Q: Which surface of the target does this nanobody cover? The target is the PadR N-terminal domain-containing transcription regulator from Bacilli.

Target sequence: MGKTNQFKKGVLELCVLYLLQNRDRYGYELTQKVDKYISLTEGALYPILRRLVKEGYCETYLKESSNGPARKYYKITSEGREYLTDLESEWTIFVKNVSLIKMEEDNEED

Starting nanobody: EVQLVESGGGVVQPGGSLRLSCVASRIDISEDMMAWYRQTPGNQRDWLATISDEDITFYADSVKGRFTVSRDNAKNTVYLQMNSLRPEDTALYYCRDDTYGYWGQGTLVTVSS

Computed backbone of the complex, before any changes:
């Protein structure tokens, strides 16, 4: 389990990439959807989004609307999909290990 | 806390001009999508104009050619220059940081003879 520190950095990245795997979304939409389940401080997601773009895991484009404001959309890249797979694996391993620690006392009788 | 404060509203005759300002505090807007909206009583807020982080501008058809959005990142400020004003432009005008979803409190524009 050599990636615990990277996983801490990647928890919000994992959430964002899950939301982008099947469709492109704009930044406010991403913030609202994550905040529904994980309370965020104001602006917490935008450093994450900027990092994902800088590392090549996402790209952006401007989309015009006939009846509303133009928006900046985020799109997962192929590199981003590979990164998502890695993050999900690390999360799964981390959760399992935390469960093993919780069960430590049950295992001590043998 | 983050605040967007609009100013520059007032009473003007048809055909006149106004310049609205939106000053942001406790947030740096230089990389944000910024927009102007307006609202009349009993109606939803209507989008008017957007300026991107790269200063690309977009306008609703109802204001294109009459309104100009701009920004001055050194002053953390967004502007709306409104020309050739009409009575139907009478509304409460709001600045919004569309990146984060923050709204200003609004500034009233009245176009009346």
């Amino acid at each position: 389990m050599g990636k615990t520190n990277q996983f801490k950095k990647g928890v919000l990245e994992l959430c964002v990439l899950y939301l982008l795997q099947n469709r492109d979304r704009y930044g406010y939409e991403l913030t609202q959807k994550v905040d529904k389940y994980i309370s965020l401080t104001e602006g917490a997601l935008y450093p994450i989004l900027r990092r994902l773009v800088k590392e090549g895991y996402c790209e952006t484009y401007l989309k015009e609307s006939s009846n509303g404001p133009a928006r900046k959309y985020y799109k997962i890249t192929s590199e981003g999909r590979e990164y998502l797979t890695d993050l999900e694996s690390e999360w799964t391993i981390f959760v399992k290990n935390v469960s093993l620690i919780k069960m430590e006392e049950d295992n001590e009788e043998d | 806390e983050v605040q967007l404060v609009e100013s520059g509203g007032g009473v003007v005759q048809p055909g006149g001009s106004l310049r609205l300002s939106c000053v942001a505090s406790r947030i740096d807007i230089s990389e944000d999508m910024m927009a102007w909206y307006r609202q009349t009583p009993g109606n939803q807020r209507d989008w008017l104009a957007t300026i991107s982080d790269e200063d690309i501008t977009f306008y609703a058809d109802s204001v294109k050619g009459r309104f100009t959005v701009s920004r001055d990142n050194a002053k953390n400020t967004v502007y709306l220059q409104m020309n050739s004003l009409r009575p139907e432009d009478t509304a409460l005008y709001y600045c919004r940081d569309d990146t984060y979803g923050y709204w200003g409190q609004g500034t009233l524009v009245t176009v009346s003879s």

A: It covers helix residues Y46 and R50, strand residues L62 and K72, and loop residues E42, G43, E64 and G68 to A70. Numbering runs sequentially along each chain, without an antibody scheme. All structures and binding effects here come from computation, not measurement. The best design so far serves as the parent sequence for each mutant.

Q: In the binder's CDR2, T50 grazes target P69 and A70, and S52 rests on target L62. Is binding lost with T50→F + S52→F?

A: Yes, predicted binding declines. The mutant has no reliable pose; two added rings may crowd this surface.

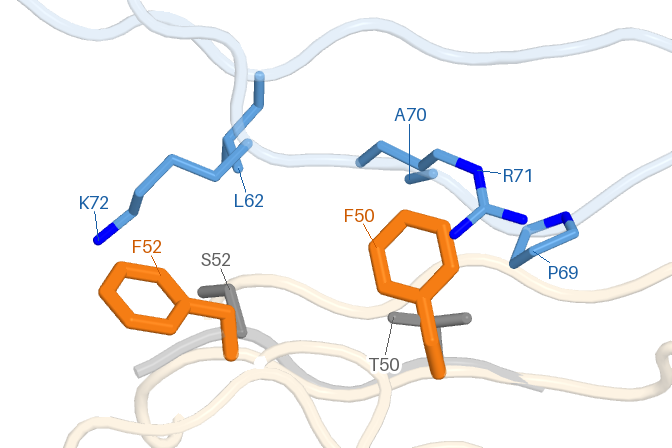
T50→F + S52→F, overlaid on the parent's pose near L62, P69 and A70, with old side chains gray, new ones orange and target residues blue. Here and below, any dashes link polar atoms that lie close in one sampled model; only those that persist from model to model count as bonds in the text.

Q: The binder's R96, in CDR3, lies near the like-charged target R71. Is the interaction likely to be reinforced by T50→H + R96→T?

A: No, likely undermined, with the pose uncertain. Any relief of repulsion is apparently outweighed, though either replacement could be responsible.

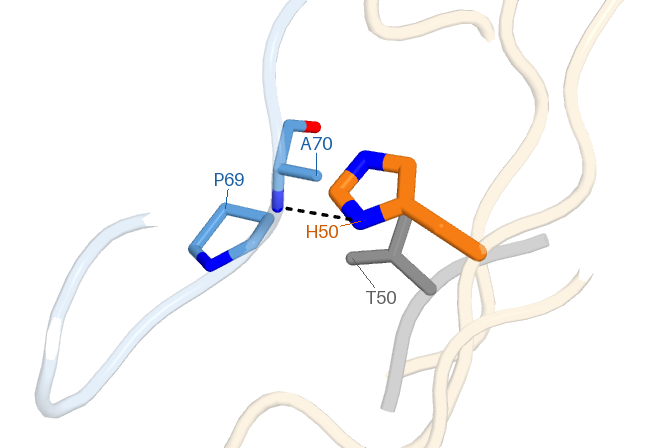
T50→H beside target P69 and A70.

Q: In CDR3, T99 packs on and hydrogen-bonds to target Y46, Y100 lies against target G43 and Y46, and G101 brushes target Y28. Following T99→D + Y100→L + G101→P, how does the binder compare?

A: It is predicted to bind worse, without a clear pose. Proline might restrict the loop, but its effect isn't isolated.

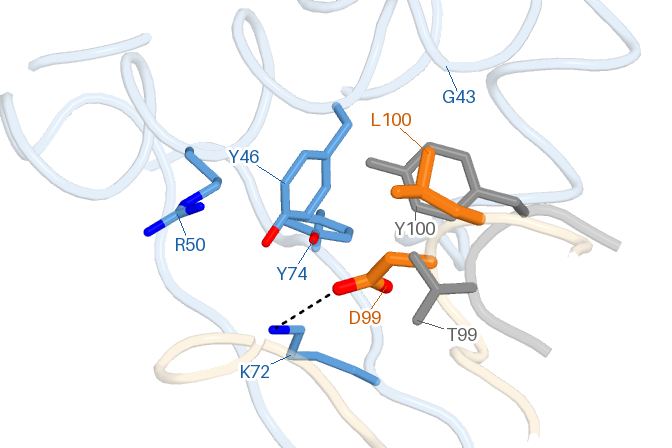
T99→D + Y100→L near target G43, Y46 and K72.

Q: The binder's I56, like S52, touches target L62. Is the S52→R + I56→A + Y100→H mutant better, worse or the same?

A: Worse, by prediction, and its placement is unresolved. Shortening I56 and adding a charge nearby may spoil the hydrophobic packing on L62.

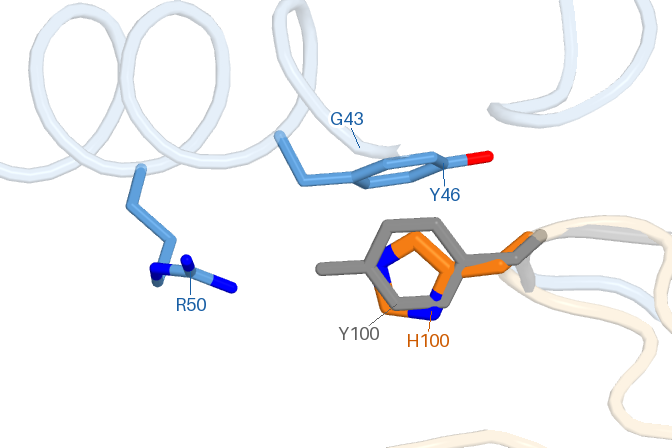
Y100→H, overlaid on the parent's pose, near target G43, Y46 and R50.

Q: D98 in CDR3 only skims target Y28 and P69. Hypothetically, would D98→N make binding worse or better?

A: Worse in the model, with no trustworthy pose. Such faint contacts don't explain it; the acid may help shape the loop.

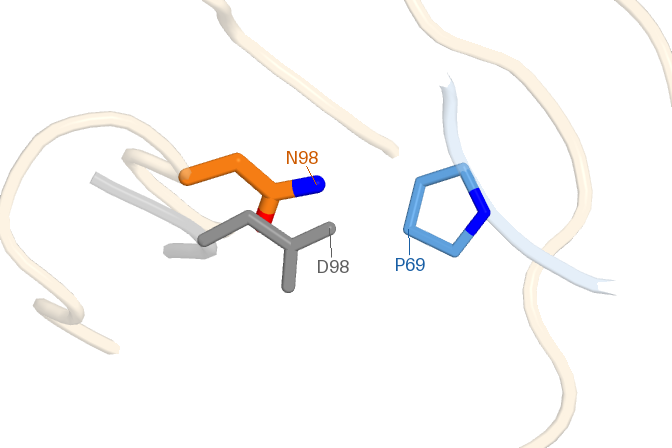
D98→N near target P69.

Q: D53 in CDR2 forms a salt bridge with target K72, and Y102 in CDR3 leans on target E42. Is binding lost with D53→A + G101→T + Y102→K?

A: Yes, computed binding declines, and no firm pose emerges. Alanine cannot keep the salt bridge, but either CDR3 replacement may also cost something.

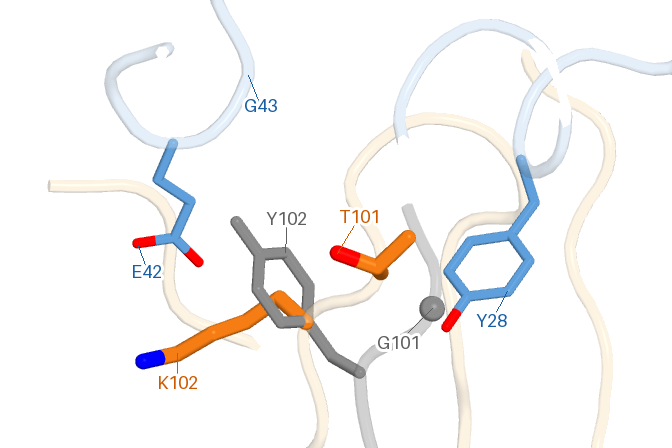
G101→T + Y102→K near target Y28, E42 and G43.

Q: Is the interaction likely to be reinforced by T50→Y alone, where the threonine just reaches target P69 and A70?

A: No, likely undermined. The pose is uncertain, and the single replacement suggests that a large ring fits poorly against this target loop.

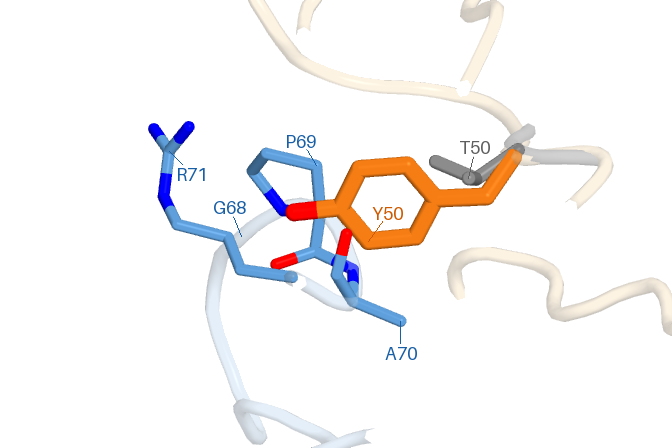
T50→Y, overlaid on the parent's pose, beside target G68 to R71.

Q: F58 in CDR2 packs against target L62, E64 and A70. Following T50→L + F58→Y, how does the binder compare?

A: It is expected to bind worse, with no settled pose. Either the branched leucine or the added hydroxyl could disturb the fit around target A70.

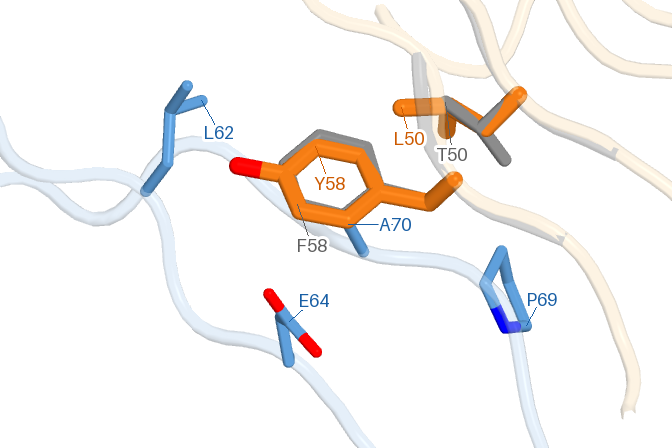
T50→L + F58→Y near target L62, E64, P69 and A70.

Q: Is Y100→G, which removes the ring lying on target G43 and Y46, better, worse or the same?

A: About the same in the prediction, so the parent sequence stays. Glycine makes only a glancing contact with target Y28, suggesting that the tyrosine contributes little overall.

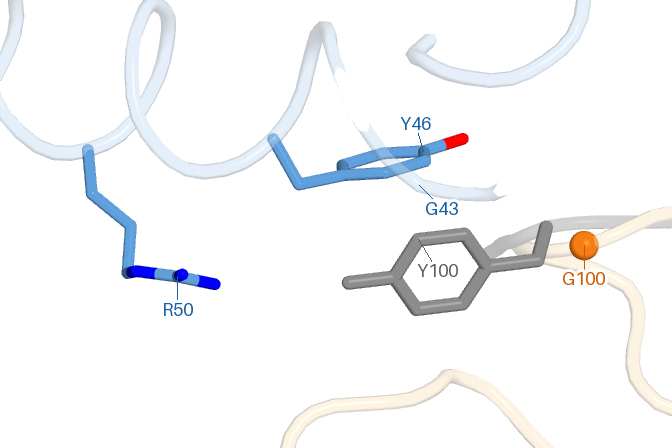
Y100→G near target G43, Y46 and R50.

Q: Hypothetically, would R96→T + Y100→R + G101→R, at the CDR3 positions near target R71, Y46 and Y28, make binding worse or better?

A: Worse, as modelled, and the pose is unreliable. Extra positive charge may be unwelcome on a surface bearing R50, R71 and K72.

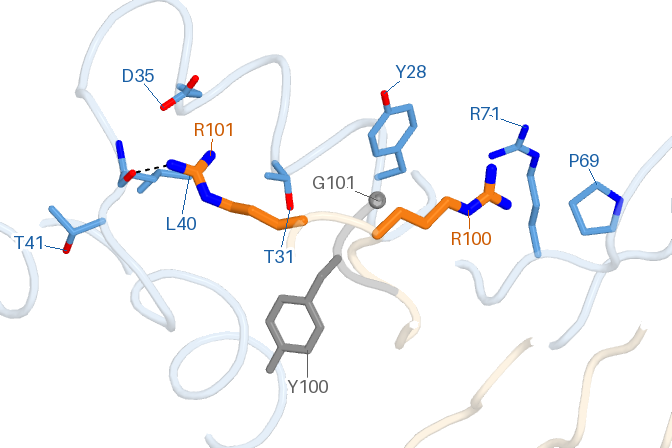
Y100→R + G101→R near target Y28, D35 and R71.

Q: The binder's T99 and Y100 both touch target Y46. Is binding lost with T99→D + Y100→F?

A: No, predicted binding is gained, and this becomes the parent sequence. D99 forms a salt bridge with target K72, while the binder's D53 loses its own, and makes a backbone hydrogen bond with target Y28. F100 packs on target Y46 and L49. Charge pairing and a more hydrophobic ring may both help, though T99→D did not rescue the earlier mutant containing L100 and P101.

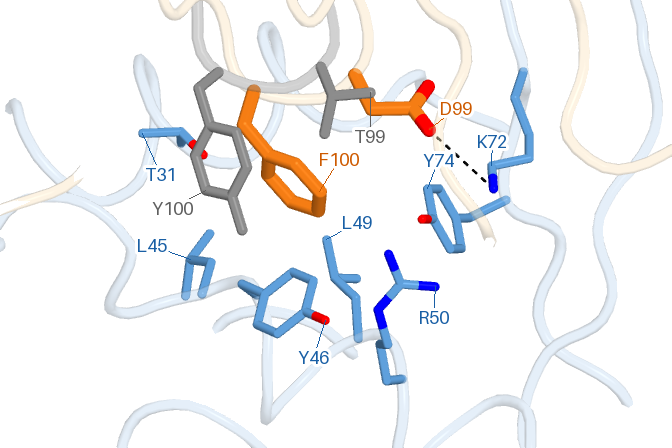
T99→D + Y100→F near target Y46, L49 and K72.

Q: E31 in CDR1 pairs with target R50 and makes a backbone hydrogen bond with target K72, the salt-bridge partner of D99. Is the interaction likely to be reinforced by E31→D + D99→E?

A: No, likely left as is, so neither is kept. D31 preserves the old contacts, E99 adds a hydrogen bond to target Y74, and the binder's D53 regains its salt bridge. The extra contacts bring no clear benefit; charge may matter more here than length.

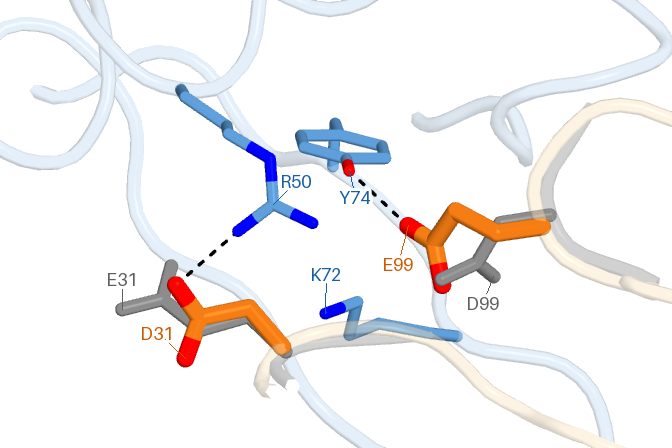
E31→D + D99→E near target R50, K72 and Y74.

Q: D32 in CDR1 also pairs with target R50, while F58 covers target L62, E64 and A70. Following D32→E + F58→R, how does the binder compare?

A: It binds worse in the prediction, with no dependable pose. Losing the ring's packing is a plausible cause, although the longer acid could also fit poorly.

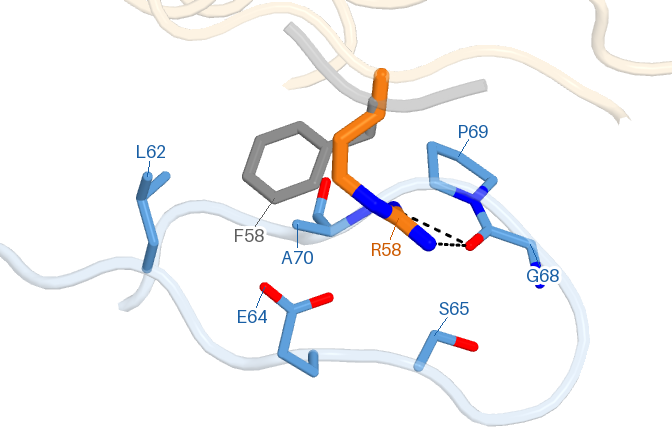
F58→R near target L62, E64 and A70.

Q: S52 touches target L62, and F100 touches target Y46 and L49. Is S52→I + F100→W better, worse or the same?

A: Far worse, by computation. The pose is unresolved; both replacements add bulk, and either site may lack room.

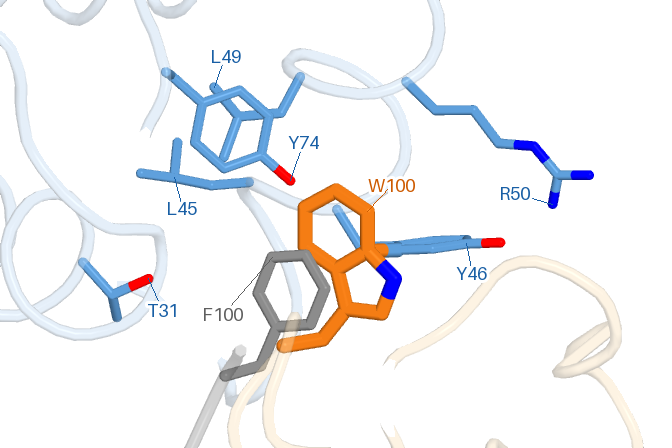
F100→W near target L45, Y46 and L49.

Q: T50 and D98 each have only marginal contact around target P69. Hypothetically, would T50→A + D98→M make binding worse or better?

A: Far worse in the model, with no credible pose. The contacts don't account for this, but the drop with D98→N also points to a role for that acid.

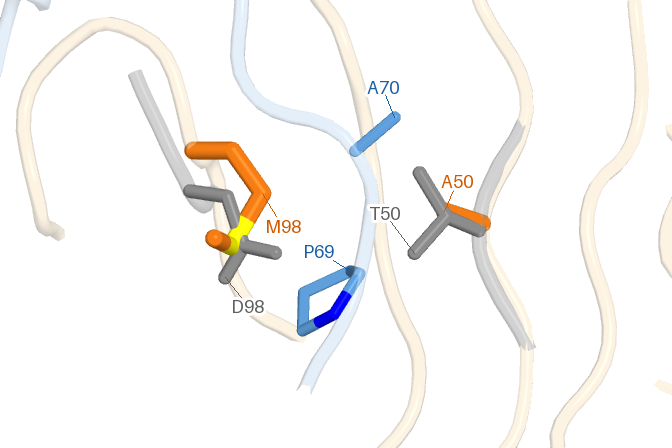
T50→A + D98→M near target P69 and A70.

Q: Is binding lost with S52→A + D99→A + F100→W, at the positions touching target L62, K72 and Y46 respectively?

A: Yes, predicted binding declines, and the placement is uncertain. Alanine removes the charge facing K72, and tryptophan may be too large, but their effects can't be separated.

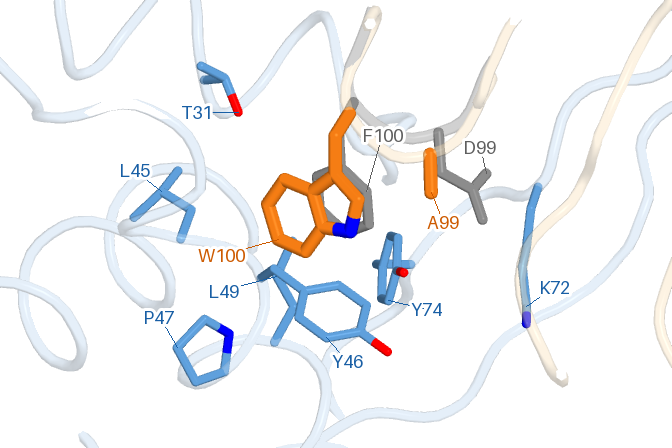
D99→A + F100→W near target Y46, L49 and K72.

Q: E31 pairs with target R50, D55 in CDR2 has no lasting target contact, and Y102 packs on target E42 and hydrogen-bonds to the G43 backbone. Is the interaction likely to be reinforced by E31→D + D55→G + Y102→H?

A: Yes, likely reinforced, and all three enter the parent sequence. D31 keeps the salt bridge, G55 stays out of contact, and H102 hydrogen-bonds to target E42. The binder's D32 gains packing and a hydrogen bond with target Y46, and F100 trades target L49 for G43. Backbone hydrogen bonds disappear between binder D28 and target Y46, and between binder D99 and target Y28. The interface seems to resettle, with no single replacement earning the credit.

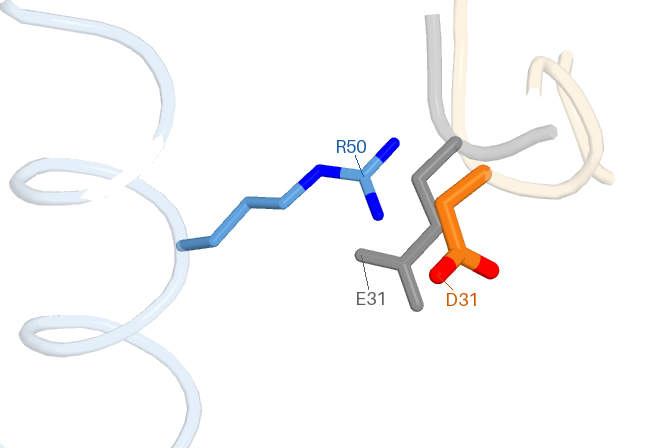
E31→D beside target R50.

Q: D32 now engages target Y46 and R50, while T50 still grazes target P69 and A70. Following D32→Y + T50→W, how does the binder compare?

A: It is predicted to bind far worse, without a clear pose. Tyrosine gives up the salt bridge, and tryptophan probably crowds the target loop.

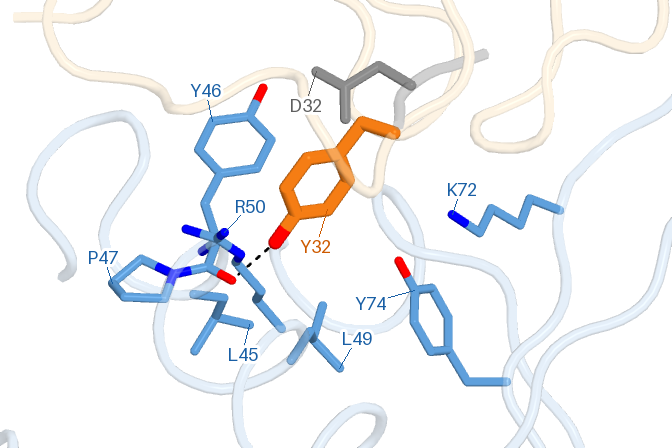
D32→Y near target Y46, R50 and K72.

Q: Is T50→N, at that same light contact with target P69 and A70, better, worse or the same?

A: Better, by prediction, and it is carried forward. N50 packs on target P69 and hydrogen-bonds to the A70 backbone, while the binder's M33 loses contact with target K72. A compact amide seems able to reach that backbone without crowding the loop.

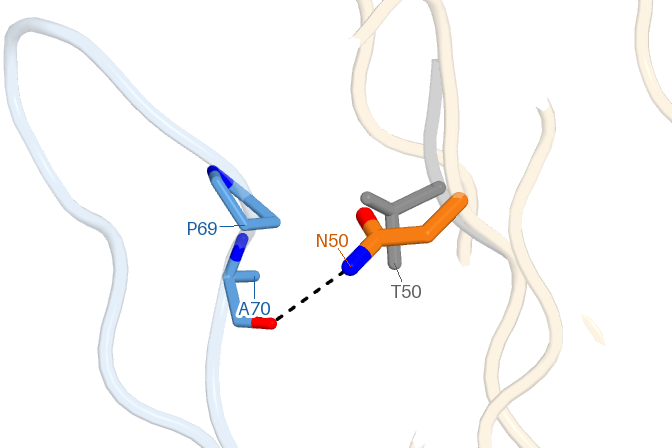
T50→N beside target P69 and A70.

Q: Which design is best overall, and what does this target want from a binder?

A: The best carries E31→D + T50→N + D55→G + T99→D + Y100→F + Y102→H. It is predicted to bind far better than the start, with moderate confidence in the modelled interface.

Final sequence: EVQLVESGGGVVQPGGSLRLSCVASRIDISDDMMAWYRQTPGNQRDWLANISDEGITFYADSVKGRFTVSRDNAKNTVYLQMNSLRPEDTALYYCRDDDFGHWGQGTLVTVSS

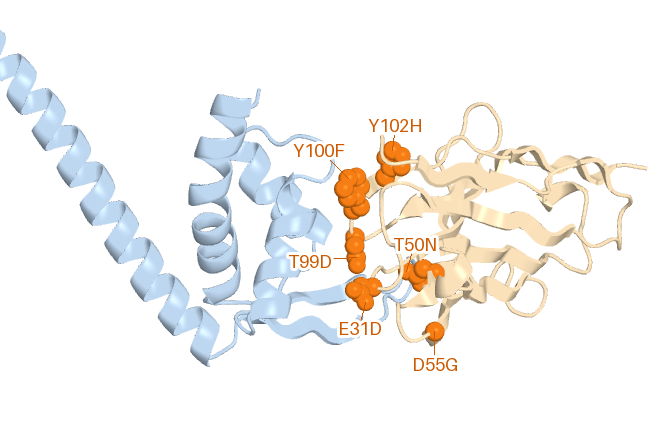
The final complex, with the target pale blue, the binder pale orange and the side chains that differ from the start as orange spheres.

The predictions favor acids at binder positions 31 and 32 facing target R50, and at 99 facing target K72. They favor hydrophobic cover from the binder's M33, I56 and F58 over target L62, and from framework W47 over target G68 and P69. Asparagine at binder position 50 has the most direct support, since it helps on its own. The binder's F100 on target Y46 and H102 beside target E42 fit well, though each arrives with other replacements.

The predictions argue against replacing the binder's D98 or putting a large ring at position 50. More tentatively, since the evidence comes from combined replacements, they disfavor bulk at 52, tryptophan at 100 and added positive charge in CDR3.